# Designing a minibinder for the small subunit of exodeoxyribonuclease 7

The target is the exodeoxyribonuclease 7 small subunit from Bacillota.

Target sequence: MDFEEALGRLEVIVRKLEAGDIKLDEALQLFEEGVKLSRHCASLLDQVEKRIQLLVGVEDGEPVVEEFDNPPPGVA

Starting binder: MSEEERRERRERERAILAEIKRARRELYSLIPEAEELGEEIRRMARRPPEVSPEILRAMRSILRLNIGKLREIADLIGKF

The two are predicted to dock like this:
Amino acid sequence: MDFEEALGRLEVIVRKLEAGDIKLDEALQLFEEGVKLSRHCASLLDQVEKRIQLLVGVEDGEPVVEEFDNPPPGVA
Amino acid sequence: MSEEERRERRERERAILAEIKRARRELYSLIPEAEELGEEIRRMARRPPEVSPEILRAMRSILRLNIGKLREIADLIGKF
């Protein structure tokens, strides 16, 4: 599932939760799917960002670049 | 291109990456909060089966925040 598709599904889930006539089990299932989609989208963007950091770092040449661009793995 | 133009491009790229880093930190704070909310609600599901408007509002709100940060990061990436 690509980023735009996953983001589109996430928006659909929010609309379903807005409908208001929903049972707790159904709302929870939709919400948990939304959280999984959020994490999936974040992972896809992380991969693109890492590639961009590599390209920018190569163009910087020698200068020391501030490190730690990524969050600690245990938090995500 | 001139050396000055290359320097300005690198500074711009670094500024964009700093903005991405900030937005990503916020997103990675929001996602665990959303997971914790879901776990808390799952524990409550062993009690009354109905969902309160406050719970639905919290579910919608945190997912909207996630969507907003995801779009913000994607837009910043698109500037490269």

Nothing here is measured in the laboratory: all structures and binding effects are computed predictions.

## R24N, A34I and L37F

What happens when the binder's first helix takes R24N, A34I and L37F? Predicted binding is much weaker, so the starting design remains the current lead. R24 forms salt bridges with the target's D46 and E49, whereas neutral N24 offers only a hydrogen bond to E49. I34 reaches target F31 as well as V35, and F37 stays against F31. Lost charge pairing or crowding could be responsible, but this variant cannot separate them.

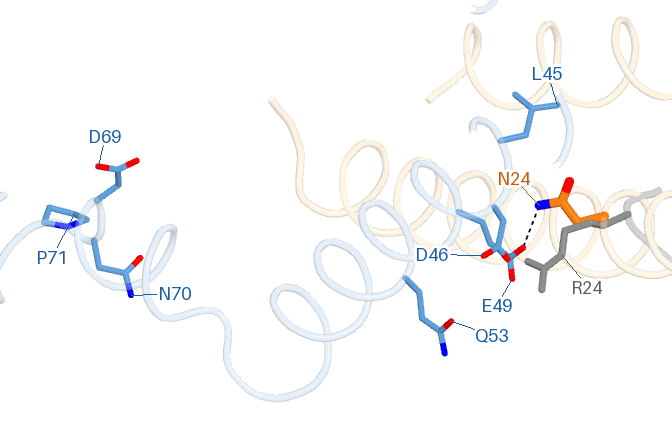
R24N near target D46 and E49, with the old side chain in gray, the new one in orange and target residues in blue. The close-ups each come from a single predicted structure, whose polar contacts are dashed; the discussion ignores those that don't recur across predictions.

## I20M and A74G

How does the binder respond to I20M in its first helix and A74G in its second? Predicted affinity is lower, and neither is kept. M20 rests on target E49 just as I20 does. A74's methyl group sits against target F3, while G74 only grazes F3 and L45. Glycine also tends to destabilize helices, making it the likelier cause.

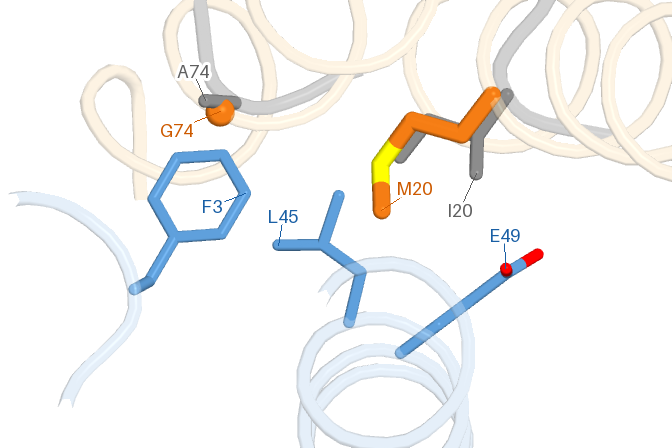
I20M and A74G with target F3, L45 and E49.

## R60I, L70I and K79M

What do R60I, L70I and K79M do along the second helix? This variant is predicted to bind better and becomes the current lead. I60 lies against target L17 and E18 as arginine does, but with a wholly nonpolar side chain. I70 keeps target F3 and C41 while trading L7 and A42 for S38 and L45. Position 79 makes no lasting contact either way. A better hydrophobic fit is plausible, though the credit belongs to the set.

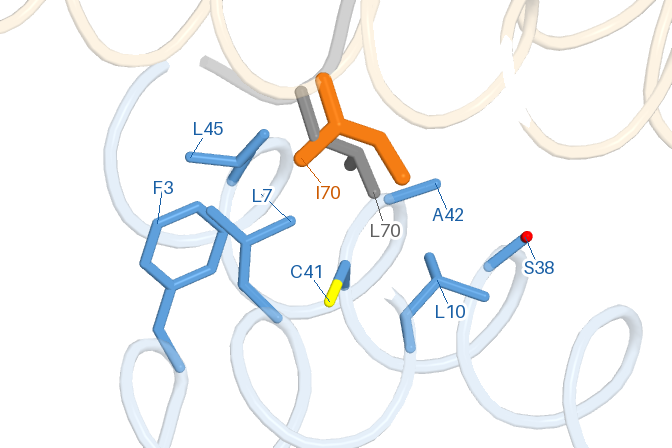
L70I among target F3, L7, S38, C41, A42 and L45.

## P49T and R71K

Where does P49T, in the binder's loop, take the design when paired with R71K? The pair outperforms the current lead in silico, and both mutations are carried forward. K71 preserves arginine's packing on target L7 and salt bridge with E11. P49 shares a backbone hydrogen bond with target L24, which T49 only brushes. These contacts do not explain the gain.

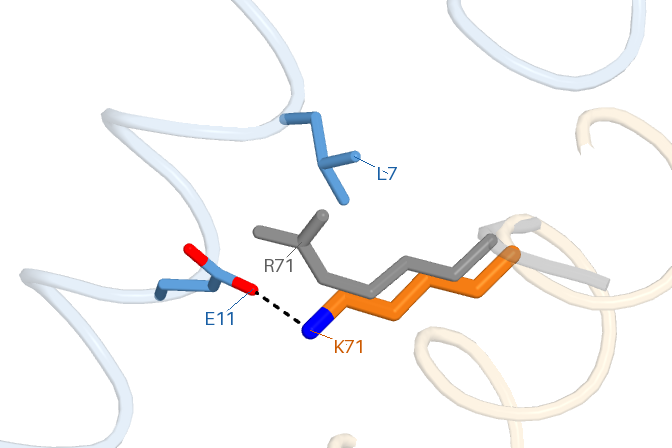
R71K beside target L7 and E11.

## E13D and F80I

What follows from E13D and F80I, near opposite ends of the binder? They are expected to hurt, and both are dropped. E13 rests on target V56, but the shorter D13 loses that contact and sits near E59, another negative charge. F80 covers target I52, while I80 merely skims F3. Both losses fall on the same target helix, suggesting that it benefits from side chains with enough reach.

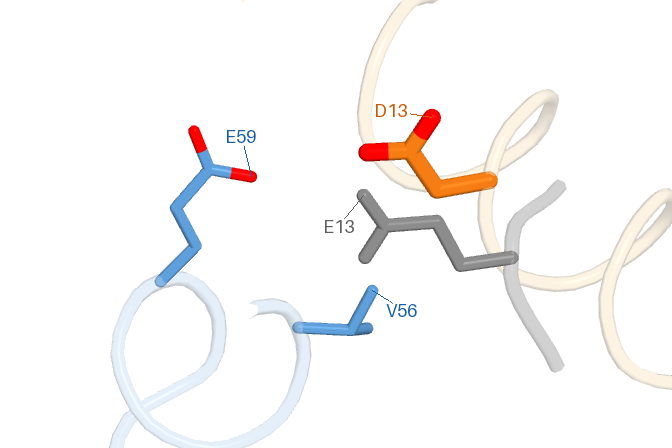
E13D near target V56 and E59.

## R64K, K71R and I77M

Do the conservative mutations R64K, K71R and I77M make a difference? Predicted binding is about the same, so the current lead stays. Lysine and arginine appear interchangeable here, with position 64 still pairing with target E18 and position 71 with E11. M77 keeps isoleucine's contacts with target L45, V48 and I52 and adds E49, to no evident benefit.

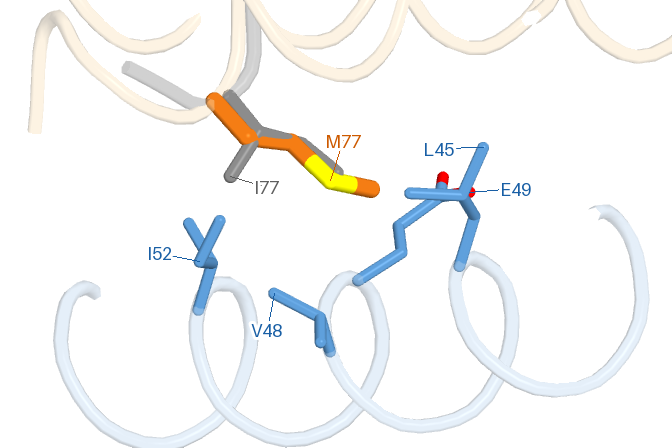
I77M against target L45, V48, E49 and I52.

## A34N and R64M

How does the binder fare with A34N and R64M? Predicted affinity is far lower, and the variant is set aside. M64 still lies on target V14 but cannot form arginine's salt bridge with E18. N34 still meets target V35, now pressing a larger, polar group against a nonpolar one. Either could be costly, and binder Y28 also loses its hold on target D46.

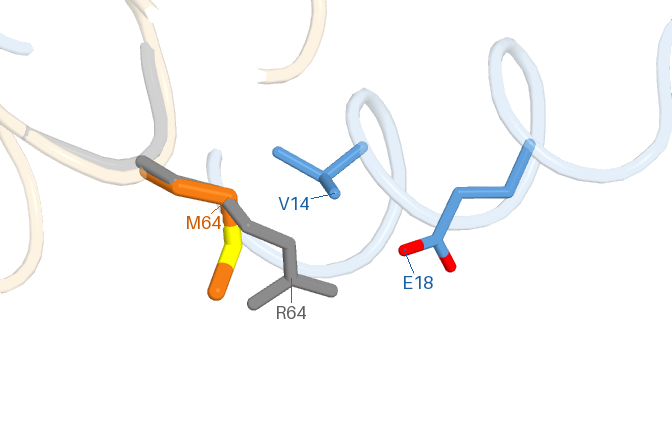
R64M with target V14 and E18.

## E35Q and L56F

What comes of combining E35Q with L56F? Predicted affinity is essentially unchanged, and neither is adopted. E35 touches target V35 and forms a salt bridge with R39, while Q35 retains just a hydrogen bond to R39. At position 56, phenylalanine contacts target L24 and A27 in place of leucine's L17. Both sites may be tolerant, or their effects may cancel.

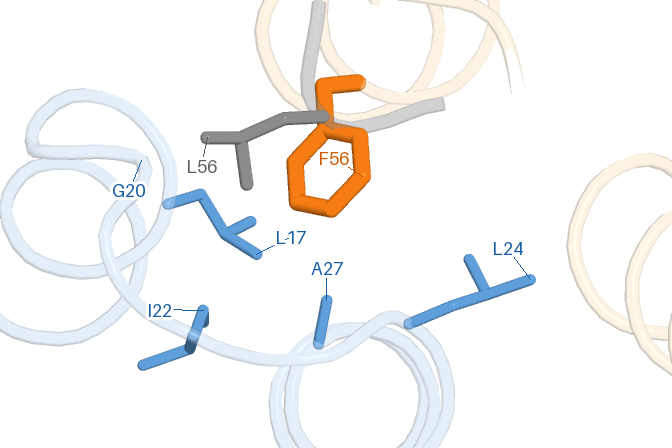
L56F among target L17, L24 and A27.

## I31Y, L56M and K71E

What is the effect of I31Y and L56M together with the charge reversal K71E? The variant performs about as well as the current lead in silico and does not replace it. Y31 keeps isoleucine's packing on target S38 and R39 and adds hydrogen bonds to both. M56 touches target A27 as well as L17. E71 turns the salt bridge with target E11 into a meeting of like charges. That bridge may matter little, unless the new contacts offset its loss.

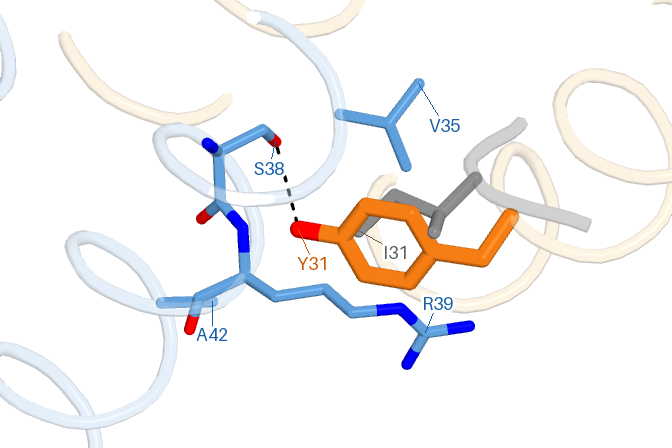
I31Y beside target S38 and R39.

## I41A, V51T and L63K

And what of I41A, V51T and L63K? The variant is predicted to bind much worse and is discarded. I41 covers target L24 and L28, while A41 hardly reaches L28, and T51 loosens valine's contact with L24. K63 takes leucine's place against target V14, F31 and G34, adding V35 and a hydrogen bond to the G34 backbone. That is probably poor compensation for putting a charge in a hydrophobic site, although all three mutations reduce nonpolar character.

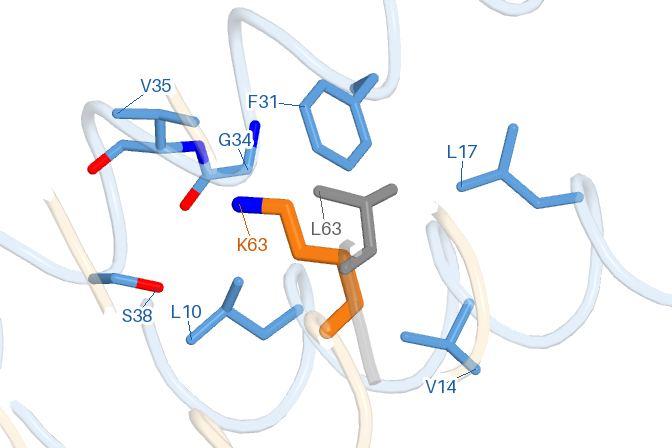
L63K among target V14, F31, G34 and V35.

## I41V and P48E

How do I41V and the loop mutation P48E compare with the current lead? Predicted binding is stronger, and this variant takes over. Unlike alanine, V41 is large enough to keep contact with both L24 and L28 of the target. P48 has no stable contact and E48 only grazes target L24, but neighboring T49 gains a backbone hydrogen bond to that residue. The loop may settle more favorably, though neither mutation is tested alone.

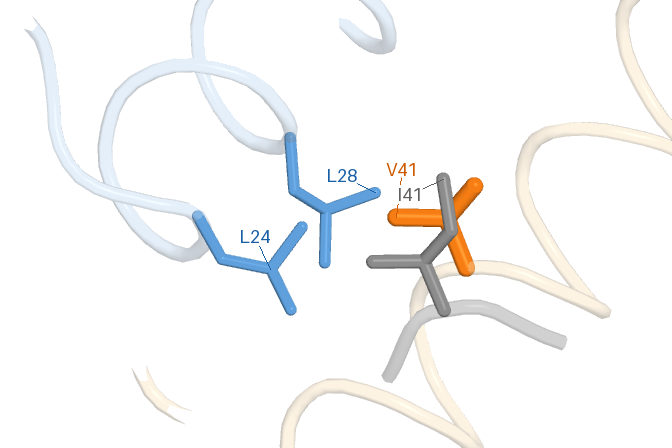
I41V against target L24 and L28.

## R24G and R64K

What happens with R24G alongside R64K? Predicted binding hardly moves, and the current lead is retained. K64 again preserves the contact with target V14 and the salt bridge with E18. G24 gives up the salt bridges with target D46 and E49, while binder K21 picks up a hydrogen bond to target Q53. Those bridges thus seem dispensable, which shifts suspicion for the earlier R24N variant toward A34I or L37F.

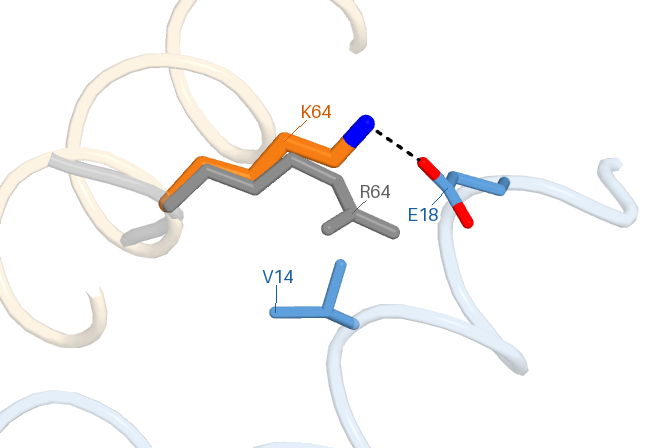
R64K with target V14 and E18.

## I20P and Y28T

How does the first helix take I20P and Y28T? The variant underperforms in silico and is not kept. Y28 lies across target A42 and D46 and hydrogen bonds to D46, whereas the short T28 has no lasting contact. P20 nearly loses isoleucine's contact with target E49, and proline cannot donate the backbone hydrogen bond a helix needs. Binder F80 also leaves target I52 and V56, so the damage may extend beyond the mutated sites.

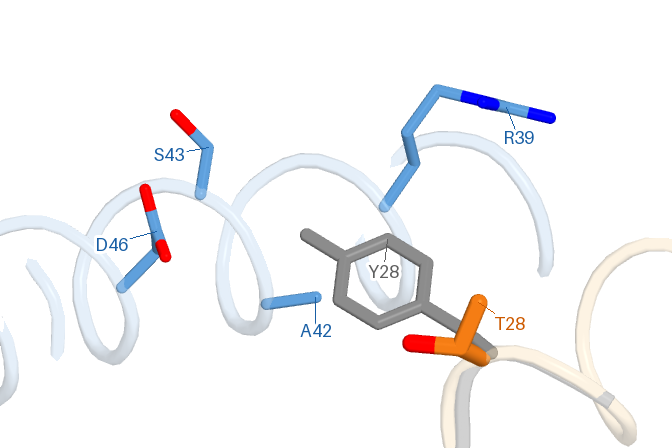
Y28T near target A42 and D46.

## A34E and E50F

What do A34E and the loop mutation E50F bring? They are expected to hurt substantially, and the current lead stands. Position 50 stays marginal, brushing target L24 before, and I22 and L24 after. E34 loses alanine's contact with target V35 and only skims R39, while binder E35 loses both V35 and its salt bridge to R39. A plausible reading is that glutamate does not fit where alanine sits and displaces this stretch of helix.

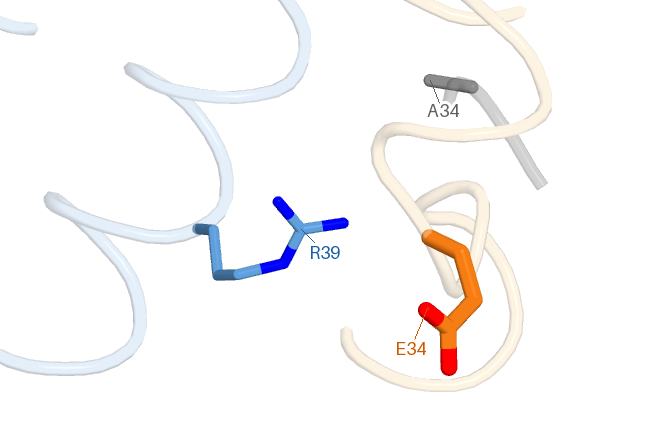
A34E near target R39, with the old binder laid onto the new pose.

## R24K and I77L

Does the interface register R24K and I77L? Predicted affinity stays level, so neither is carried forward. K24 reproduces arginine's salt bridges with target D46 and E49. L77, like methionine before it, keeps target L45, V48 and I52 and adds E49. That patch appears to accept several aliphatic shapes.

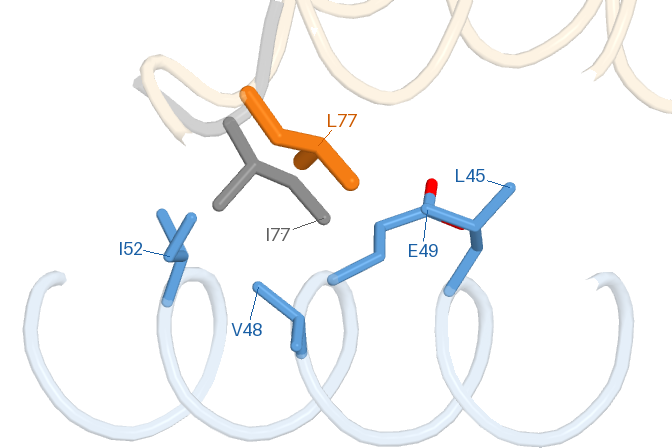
I77L against target L45, V48, E49 and I52.

## L17I, Y28E and A34L

What results from L17I, Y28E and A34L, all in the first helix? Predicted binding is far weaker, and all three are rejected. I17 sits more firmly than leucine on target I52, Q53 and V56. E28, however, loses tyrosine's contacts with target A42 and the like-charged D46, and L34 extends beyond target V35 to F31. Every variant that enlarges A34 shows a large predicted loss, suggesting a tight space, although other mutations always accompany the change.

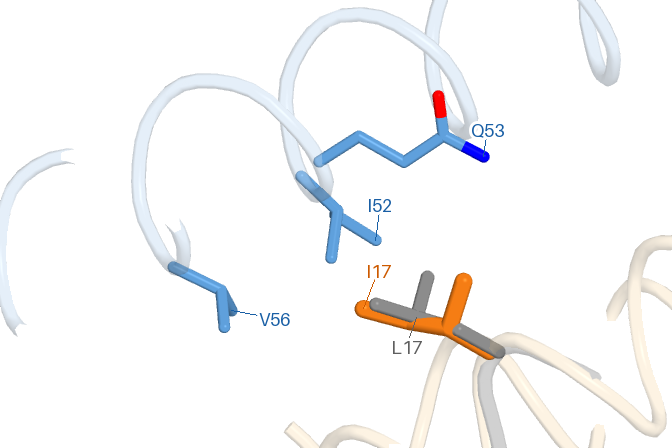
L17I with target I52, Q53 and V56.

## M59E and L63I

How do M59E and L63I play out in the second helix? The variant is predicted to bind worse and is left behind. M59 touches target A27 and F31, whereas E59 keeps only F31 and brings a charge to its nonpolar ring. I63 retains target V14 and F31 but loses leucine's contact with G34. Binder L37 also comes away from F31, so disturbed packing around that ring is a reasonable explanation.

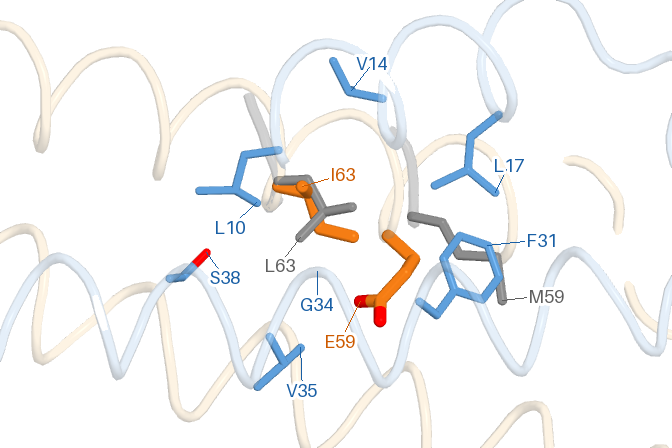
L63I and M59E with target V14, F31 and G34.

## What the predictions favor for this target

The best design overall carries I41V, P48E, P49T, R60I, L70I, R71K and K79M. It is predicted to bind far better than the starting binder, and its interface is modelled with confidence.

Final binder: MSEEERRERRERERAILAEIKRARRELYSLIPEAEELGEEVRRMARRETEVSPEILRAMISILRLNIGKIKEIADLIGMF

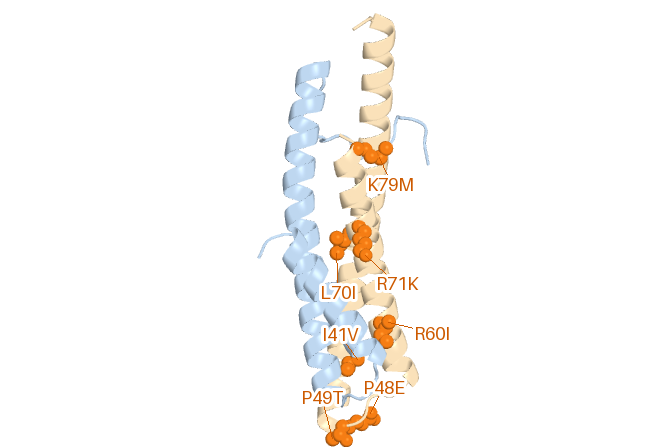
The final complex, with the target in pale blue, the binder in pale orange and side chains that differ from the start as orange spheres.

The predictions favor two helices that cover the target's hydrophobic surface. Binder L37, M59, I62 and L63 supply nonpolar packing around target F31, while V41 and V51 cover target L24, aided by a backbone hydrogen bond from T49. Further along, binder I60 meets target L17, I70 and A74 meet F3, an aliphatic residue at 77 covers L45, V48 and I52, and F80 reaches I52 and V56. Binder position 34 seems to need a small alanine against target V35, and position 28 a long aromatic side chain across A42 and D46.

Salt bridges look more negotiable. Arginine or lysine suits binder position 64 opposite target E18, while variants lacking the bridges at 24, 35 or 71 hold roughly level in silico.

Because the mutations come in groups, the cautions are inferences too: avoid bulk at binder position 34, charge at 59 or 63, short side chains at 28, alanine at 41, and helix-weakening residues at 20 or 74.